Nanobody design against the ribonuclease P protein component

A phenylalanine on one helix marks this site on the ribonuclease P protein component from Gammaproteobacteria. Nearby lie strands bearing leucine and valine, and loops rich in lysine and arginine. Every structure and every effect on binding described here is computed, and none is measured.

Target sequence, possibly one domain of the protein: MLGFTKRSRLLNACDYQAVFAGPTARASHPNILLLARSNDLGCPRLGLVIAKKNVRQACQRNRIKRVIRESFRHQQDYIGSIDVIVLARRNLDQLSNPELFQLLSKQWRRLHKSQNKHDKADRISAQS

Starting nanobody: QVQLQESGGGLVMTGGSLRLSCAVSGRYKRAYVMAWFRQAPGKEREFVSGMLWNVDYTYSADSVKDRFTISRDKTKNTVYLQMNSLKPEDTAVYYCAAGRFLRFIDDDRETAFLYWGQGTQVTVSS

Predicted starting complex, target first:
Amino acid sequence: MLGFTKRSRLLNACDYQAVFAGPTARASHPNILLLARSNDLGCPRLGLVIAKKNVRQACQRNRIKRVIRESFRHQQDYIGSIDVIVLARRNLDQLSNPELFQLLSKQWRRLHKSQNKHDKADRISAQS
Amino acid sequence: QVQLQESGGGLVMTGGSLRLSCAVSGRYKRAYVMAWFRQAPGKEREFVSGMLWNVDYTYSADSVKDRFTISRDKTKNTVYLQMNSLKPEDTAVYYCAAGRFLRFIDDDRETAFLYWGQGTQVTVSS
């Protein structure tokens, strides 16, 4: 079974806005952007922005959404306690499923490092 | 609240380039969706390109996606539209627009944007 023990969740509109207003981590690539904001839930949550203007065909948008959700499920314990939005940039739909999985795996690691750098700079967890 | 002032329009030859600027001022500088729209004579105003203010995420209409680039400079509180390979059909009044936190950050409808500049004319001659 490809799923993991933890339940994945999608962000609601307010959660999207919170991440956009104050991200605590990001991972950028020419074809995809990951934005994240710390949460207090103890588990990650996922939101998707697969814009028609960046991925024109509906079947490609659906394919990309499925791959992102599957990649997220495999990485839940690693990702940590953050709300993550995955945004498609131009030409993301030119990647095959294996290429998408590889790209996302790299982006999860970069996102994790970005959040760790933010937490160190903030120093709130060590002293509050 | 937010005030927008466009500049940089003018007359340019087919194949040429222009860079539009939109100075952003006012009381509220929180995360916005920023966009450029245009209106050609006798046509409805149409979406050109948009972006998030806080992050480097952009989206553009198909007709301009390989030729126009939206960007911003946070230190100057300015949004730009770099227009390359201009064509006569790009002739229009160009408007800068700002929306607040939207459910869909890639919204291209006029009604999603609360603040508008007065526009700057771009004319592309053959």

Numbering runs sequentially along each chain, without an antibody scheme. In the starting model, the binder's CDR2 reaches from that phenylalanine, target Phe20, across the strands, while CDR3 meets the helix and target Val49, Ala51 and Lys53. Framework aspartates pair with target Arg56 and Arg90. Each round edits the baseline, the best binder so far.

Round 1. Asp106Ser, in CDR3, is predicted to leave binding about the same. The aspartate rests against target Ala51, whereas serine only grazes it, and binder Ala31 loses contact with target Ala21. Neither contact seems essential. The baseline stays.

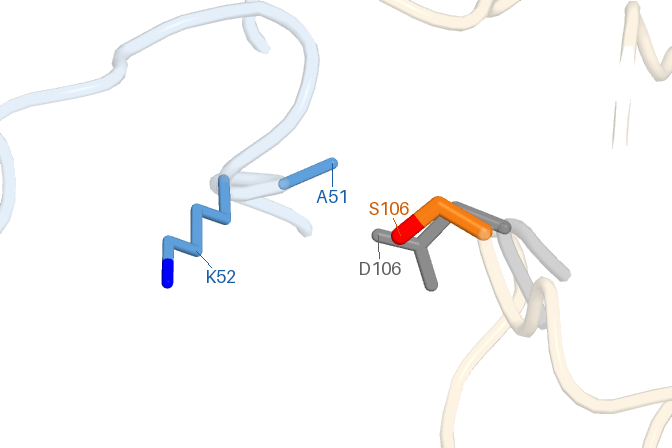
Asp106Ser beside target Ala51 and Lys52, with the old side chain gray, the new one orange and target residues blue. Only one of the repeated predictions is pictured each time, with dashes for its possible hydrogen bonds; the description keeps to bonds found in a majority of the models.

Round 2. With Tyr57Phe, in CDR2, the design is predicted to bind more weakly and is dropped. The tyrosine lies against target Leu33, Leu87 and Arg89, and hydrogen-bonds to target Asn54 and the Ala88 backbone. The variant cannot be placed reliably, but since it lacks only the hydroxyl, that group probably helps seat the ring.

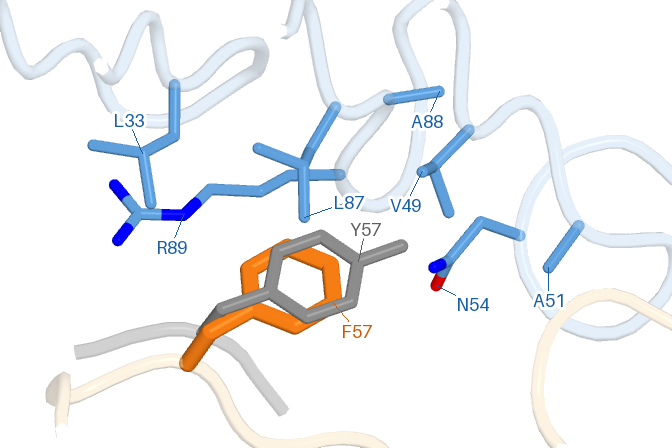
Tyr57Phe among target Leu33, Asn54, Leu87, Ala88 and Arg89.

Round 3. Tyr57Phe together with Phe101Met is predicted to bind much more weakly. In the baseline, CDR3's Phe101 contacts target Gln17 and hydrogen-bonds to it through the backbone. The variant's position is uncertain, though a larger loss than with Tyr57Phe alone suggests that methionine adds a cost here. Neither edit is kept.

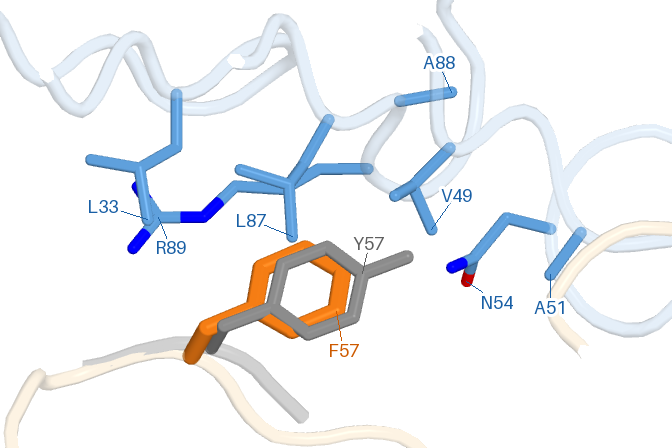
The Tyr57Phe edit of this pair, near target Leu33, Asn54, Leu87 and Arg89.

Round 4. Tyr57Lys is predicted to bind far more weakly, and tyrosine stays. No dependable model of the complex emerges. Lysine plausibly fails to cover the target's leucines as a ring does, and would bring positive charge close to target Arg89.

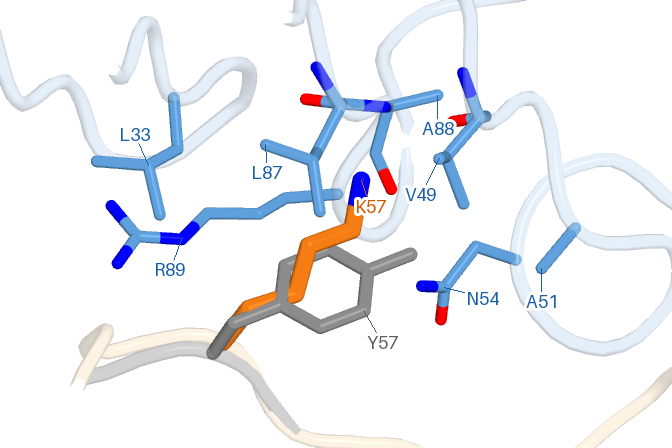
Tyr57Lys laid onto the earlier design's pose, near target Leu33, Leu87 and Arg89.

Round 5. The CDR2 edit Asp56Thr yields a design predicted to bind more weakly, so it is set aside. The aspartate has a backbone hydrogen bond with target Arg89, and the variant's contacts are unresolved. Threonine could in principle keep such a bond, so the cost may lie in losing negative charge beside an arginine, or in altering the loop's shape.

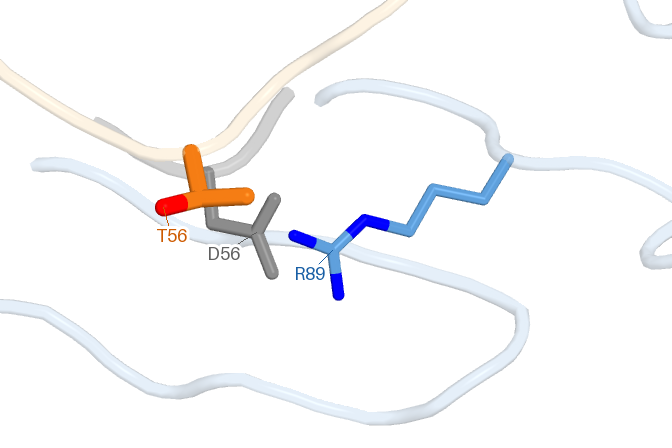
Asp56Thr next to target Arg89.

Round 6. Tyr57Asn is predicted to bind much more weakly and is discarded, again without a trustworthy placement. Asparagine can form hydrogen bonds, but it is probably too short to reach the tyrosine's polar partners and too small to cover target Leu33 and Leu87.

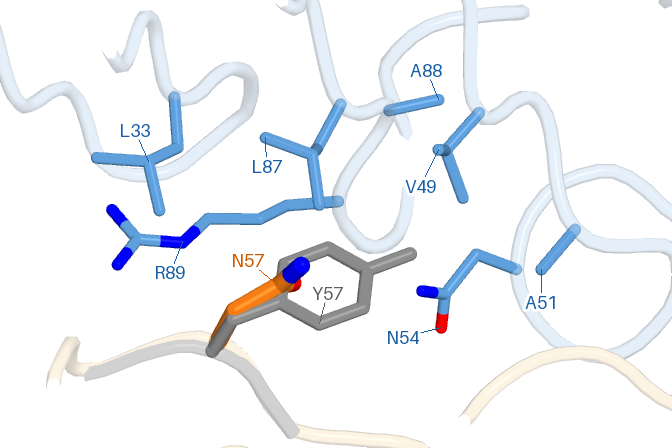
Tyr57Asn laid onto the earlier design's pose, near target Leu33, Asn54, Leu87 and Ala88.

Round 7. Asn54Met, in the binder's CDR2, makes no real difference to predicted binding. The asparagine's hydrogen bond to the target Phe20 backbone gives way to a glancing contact, and binder Ala31 parts from target Ala21. That bond appears dispensable. The baseline is unchanged.

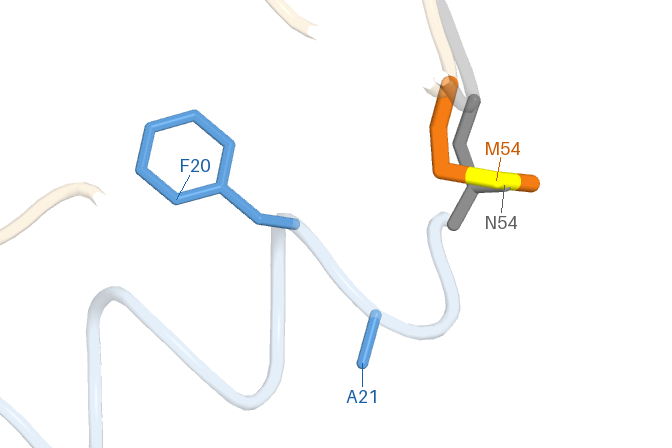
Binder Asn54Met beside target Phe20 and Ala21.

Round 8. With Leu102Tyr, in CDR3, the nanobody is predicted to bind more tightly and becomes the baseline. Leucine has no consistent target contact, while tyrosine just reaches target Ala13 and Gln17. A longer aromatic side chain with a polar tip may suit this partly polar helix, although such light contacts explain the gain only in part.

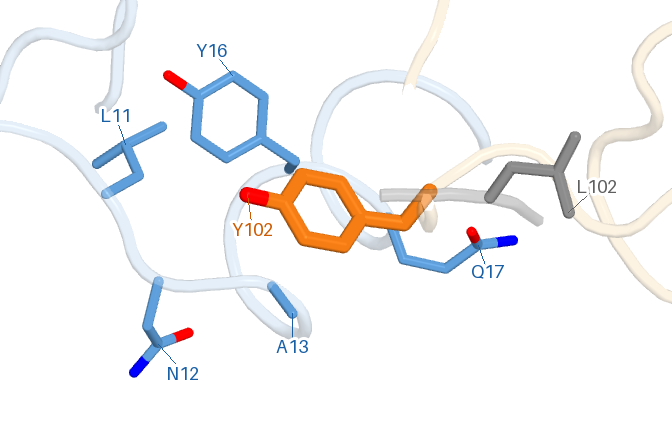
Leu102Tyr near target Ala13, Tyr16 and Gln17.

Round 9. Tyr57Trp combined with Phe101Met is predicted to bind far more weakly, and both are dropped. The pair replaces the tyrosine on the strands and a phenylalanine that now lies against target Tyr16, Gln17 and Phe20. Tryptophan may be too bulky, but the complex is poorly defined and neither edit is isolated.

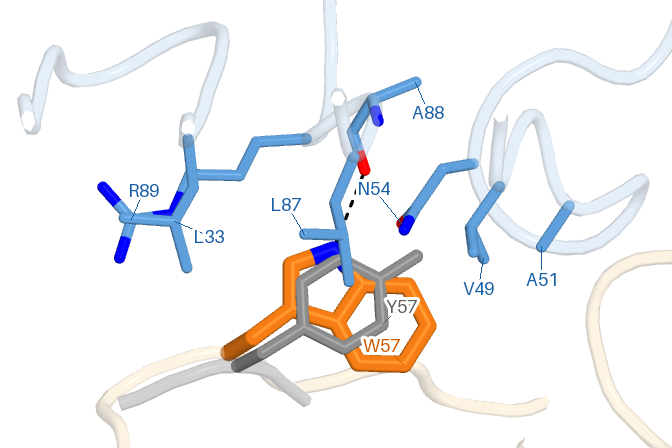
The Tyr57Trp edit among target Leu33, Val49, Asn54, Leu87 and Arg89.

Round 10. Predicted binding holds level with Asn54Ser, which is not adopted. Serine preserves the hydrogen bond to the target Phe20 backbone, and binder Arg103 gains contact with target Tyr16. With methionine also tolerated, this binder position looks permissive.

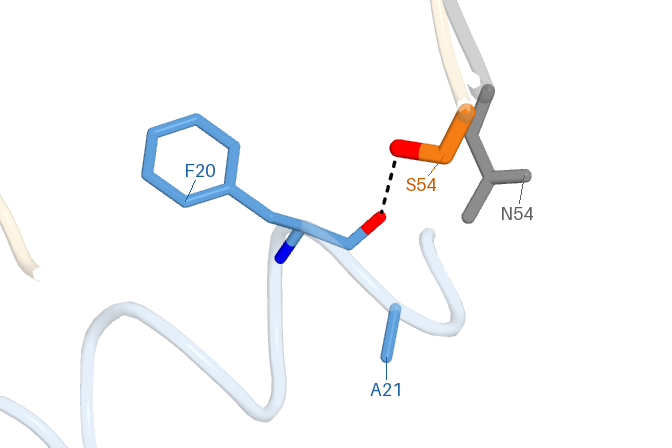
Binder Asn54Ser beside target Phe20 and Ala21.

Round 11. Phe101Lys and Ile105Pro, both in CDR3, together leave predicted binding about where it was. Lysine gives up the ring's contacts along the helix and only brushes target Gln17. Proline keeps isoleucine's contacts with target Phe20 and Val49, and binder Thr58 gains a backbone hydrogen bond with target Asn54. The edits could be individually neutral or could cancel. The baseline stays.

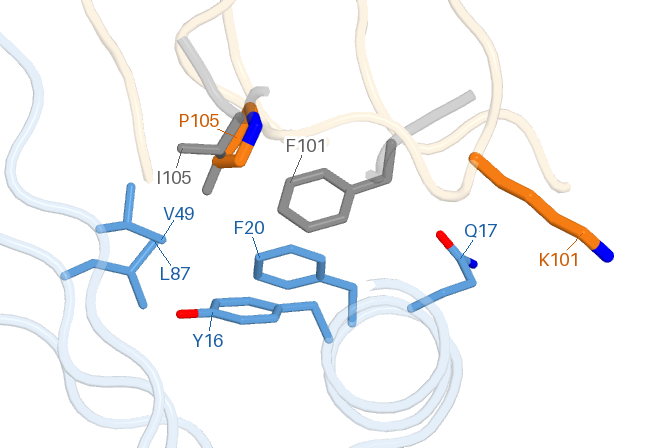
Ile105Pro and Phe101Lys with target Tyr16, Gln17, Phe20, Val49 and Leu87.

Round 12. Ala31Ile in CDR1, paired with Leu114Asp in CDR3, is predicted to bind more tightly, and both are carried forward. Position 31 loses its contact with target Ala21, and position 114 has no lasting target contact before or after. Binder Tyr32 and Tyr102 take over target Phe20 from Phe101 and Ile105, Tyr102 settles against target Gln17, and Tyr57 loses its bond to target Ala88. The benefit may come from rearranged loops, and cannot be assigned to either edit.

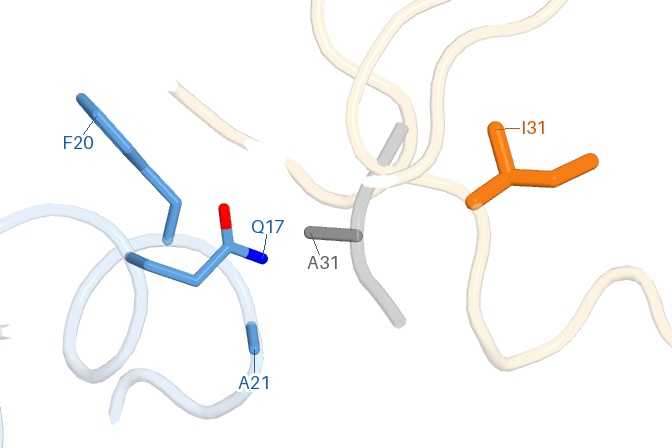
Ala31Ile near target Gln17, Phe20 and Ala21.

Round 13. Ile105Pro, now alone, is predicted to bind more tightly and joins the baseline. Isoleucine here touches target Val49 and Ala51, and proline retains only Val49. Binder Tyr57 gains contact with target Arg89, and binder Arg100 forms a backbone hydrogen bond with target Gln17, while Tyr102 eases off that glutamine. Proline may help by stiffening CDR3 while still offering a nonpolar surface to the valine.

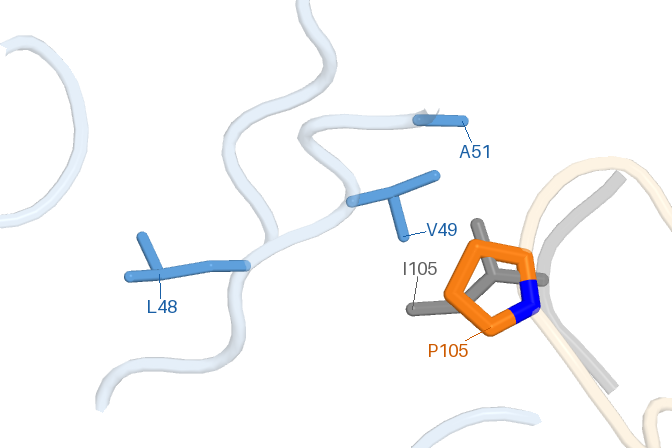
Ile105Pro near target Leu48, Val49 and Ala51.

Round 14. On its own, Phe101Lys is predicted to bind more weakly and is not kept. Both side chains merely skim target Gln17, though binder Val55 loses contact with target Leu33. The ring may support the loop, or lysine may be unwelcome near a positively charged target. The result hints that the edits in round 11 offset each other, although that baseline was different.

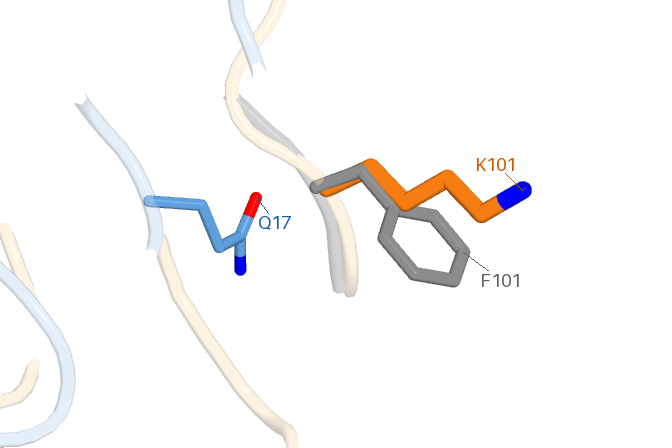
Phe101Lys beside target Gln17.

Round 15. Gly99Ala, in CDR3, gives a design predicted to bind more weakly, so glycine remains. Neither residue contacts the target steadily, yet binder Tyr57 loses its hold on target Arg89. The loop may need glycine's flexibility or small size here.

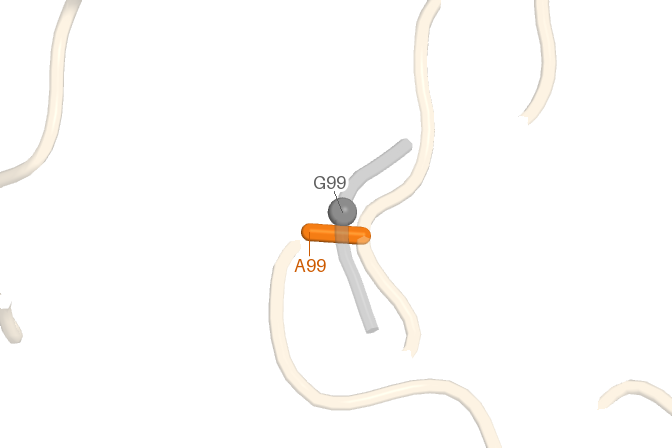
Gly99Ala, with no target residue close enough to draw.

Round 16. Arg30Ser in CDR1 plus Phe101Lys is predicted to bind more weakly, and the pair is dropped. Position 30 stays clear of the target, lysine loses the faint contact with target Gln17, and binder Val55 again leaves target Leu33. Binder Tyr57 gains contact with target Val49 and a bond to the Ala88 backbone, and binder Asp106 bonds to the target Lys52 backbone, without rescuing the design. Phe101Lys alone could account for the loss.

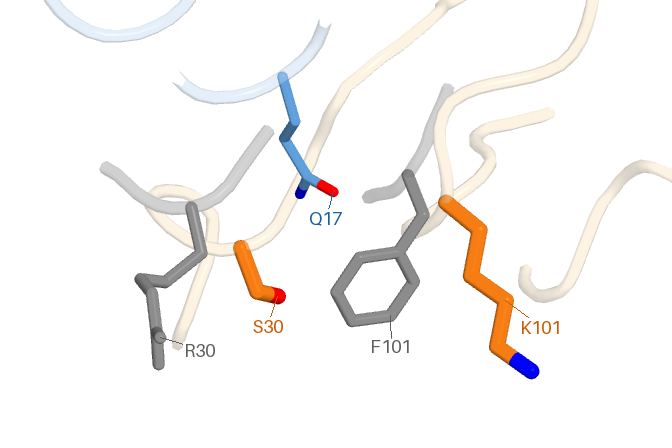
Phe101Lys and Arg30Ser, with target Gln17.

Round 17. With Ala112Leu, in CDR3, the design is predicted to bind more weakly, and alanine stays. Neither side chain holds a target contact. Binder Tyr32 shifts from target Phe20 to Ala21 and Tyr102 leaves target Ala13, while Phe101 gains contact with target Gln17 and Tyr57 regains its bond to target Ala88. The added bulk may displace the tyrosines along the helix indirectly.

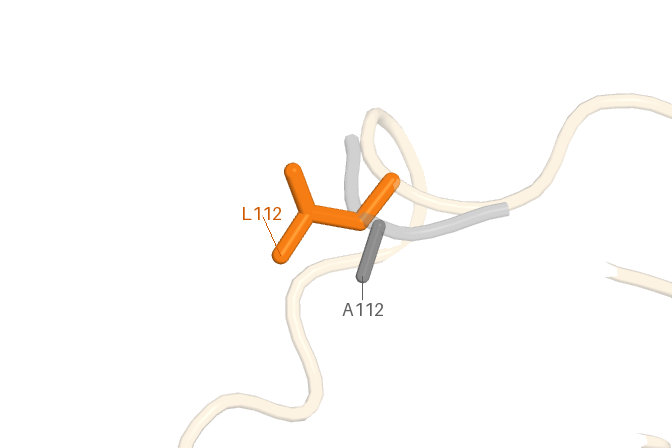
Ala112Leu, with no target residue near enough to show.

Round 18. Tyr32Trp and Tyr57Leu together are predicted to bind far more weakly, and neither is adopted. Tyr32, in CDR1, had rested on target Phe20, while Tyr57 had bonded to target Asn54 and lain against Leu87 and Arg89. The variant has no reliable placement. Losing Tyr57 could suffice, judging by earlier rounds, so the effect of tryptophan remains unknown.

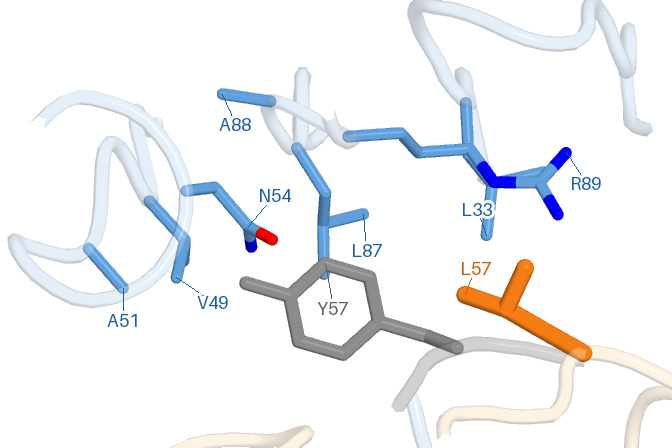
The Tyr57Leu edit among target Leu33, Asn54, Leu87 and Arg89.

The best design is the baseline from round 13, carrying Ala31Ile, Leu102Tyr, Ile105Pro and Leu114Asp. It is predicted to bind far more tightly than the starting nanobody, and its interface is modelled with confidence.

Final nanobody: QVQLQESGGGLVMTGGSLRLSCAVSGRYKRIYVMAWFRQAPGKEREFVSGMLWNVDYTYSADSVKDRFTISRDKTKNTVYLQMNSLKPEDTAVYYCAAGRFYRFPDDDRETAFDYWGQGTQVTVSS

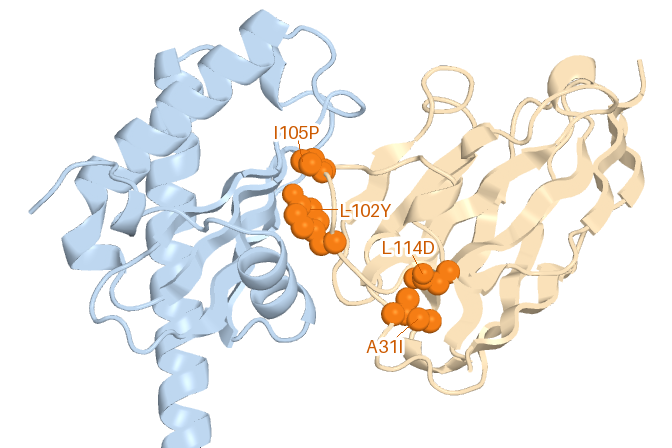
The whole final complex, with the target pale blue, the binder pale orange and side chains that differ from the start as orange spheres.

Above all, the predictions favor tyrosine at binder position 57, with its ring against target Leu87 and Arg89 and a hydrogen bond to target Asn54. Every design that replaces it is predicted to bind more weakly. On the helix they favor aromatic cover: binder Tyr102 spans target Ala13, Tyr16 and Phe20, and binder Tyr32 and Leu52 also meet Phe20. Compact nonpolar residues suit the strands, with binder Pro105 on target Val49 and binder Val55 on target Leu33 and Leu35.

The basic loops are matched by acidic side chains. Binder Asp56, Asp62, Asp66 and Asp108 form modelled salt bridges with target Arg89, Arg56, Arg90 and Lys53 respectively, though only Asp56 is tested by an edit. Binder positions 54 and 106 tolerate the substitutions tried, and Ile31 and Asp114 are supported only as a pair. The predictions argue against lysine or methionine in place of binder Phe101, and against added bulk at Gly99 and Ala112, which seem to shape CDR3 without touching the target.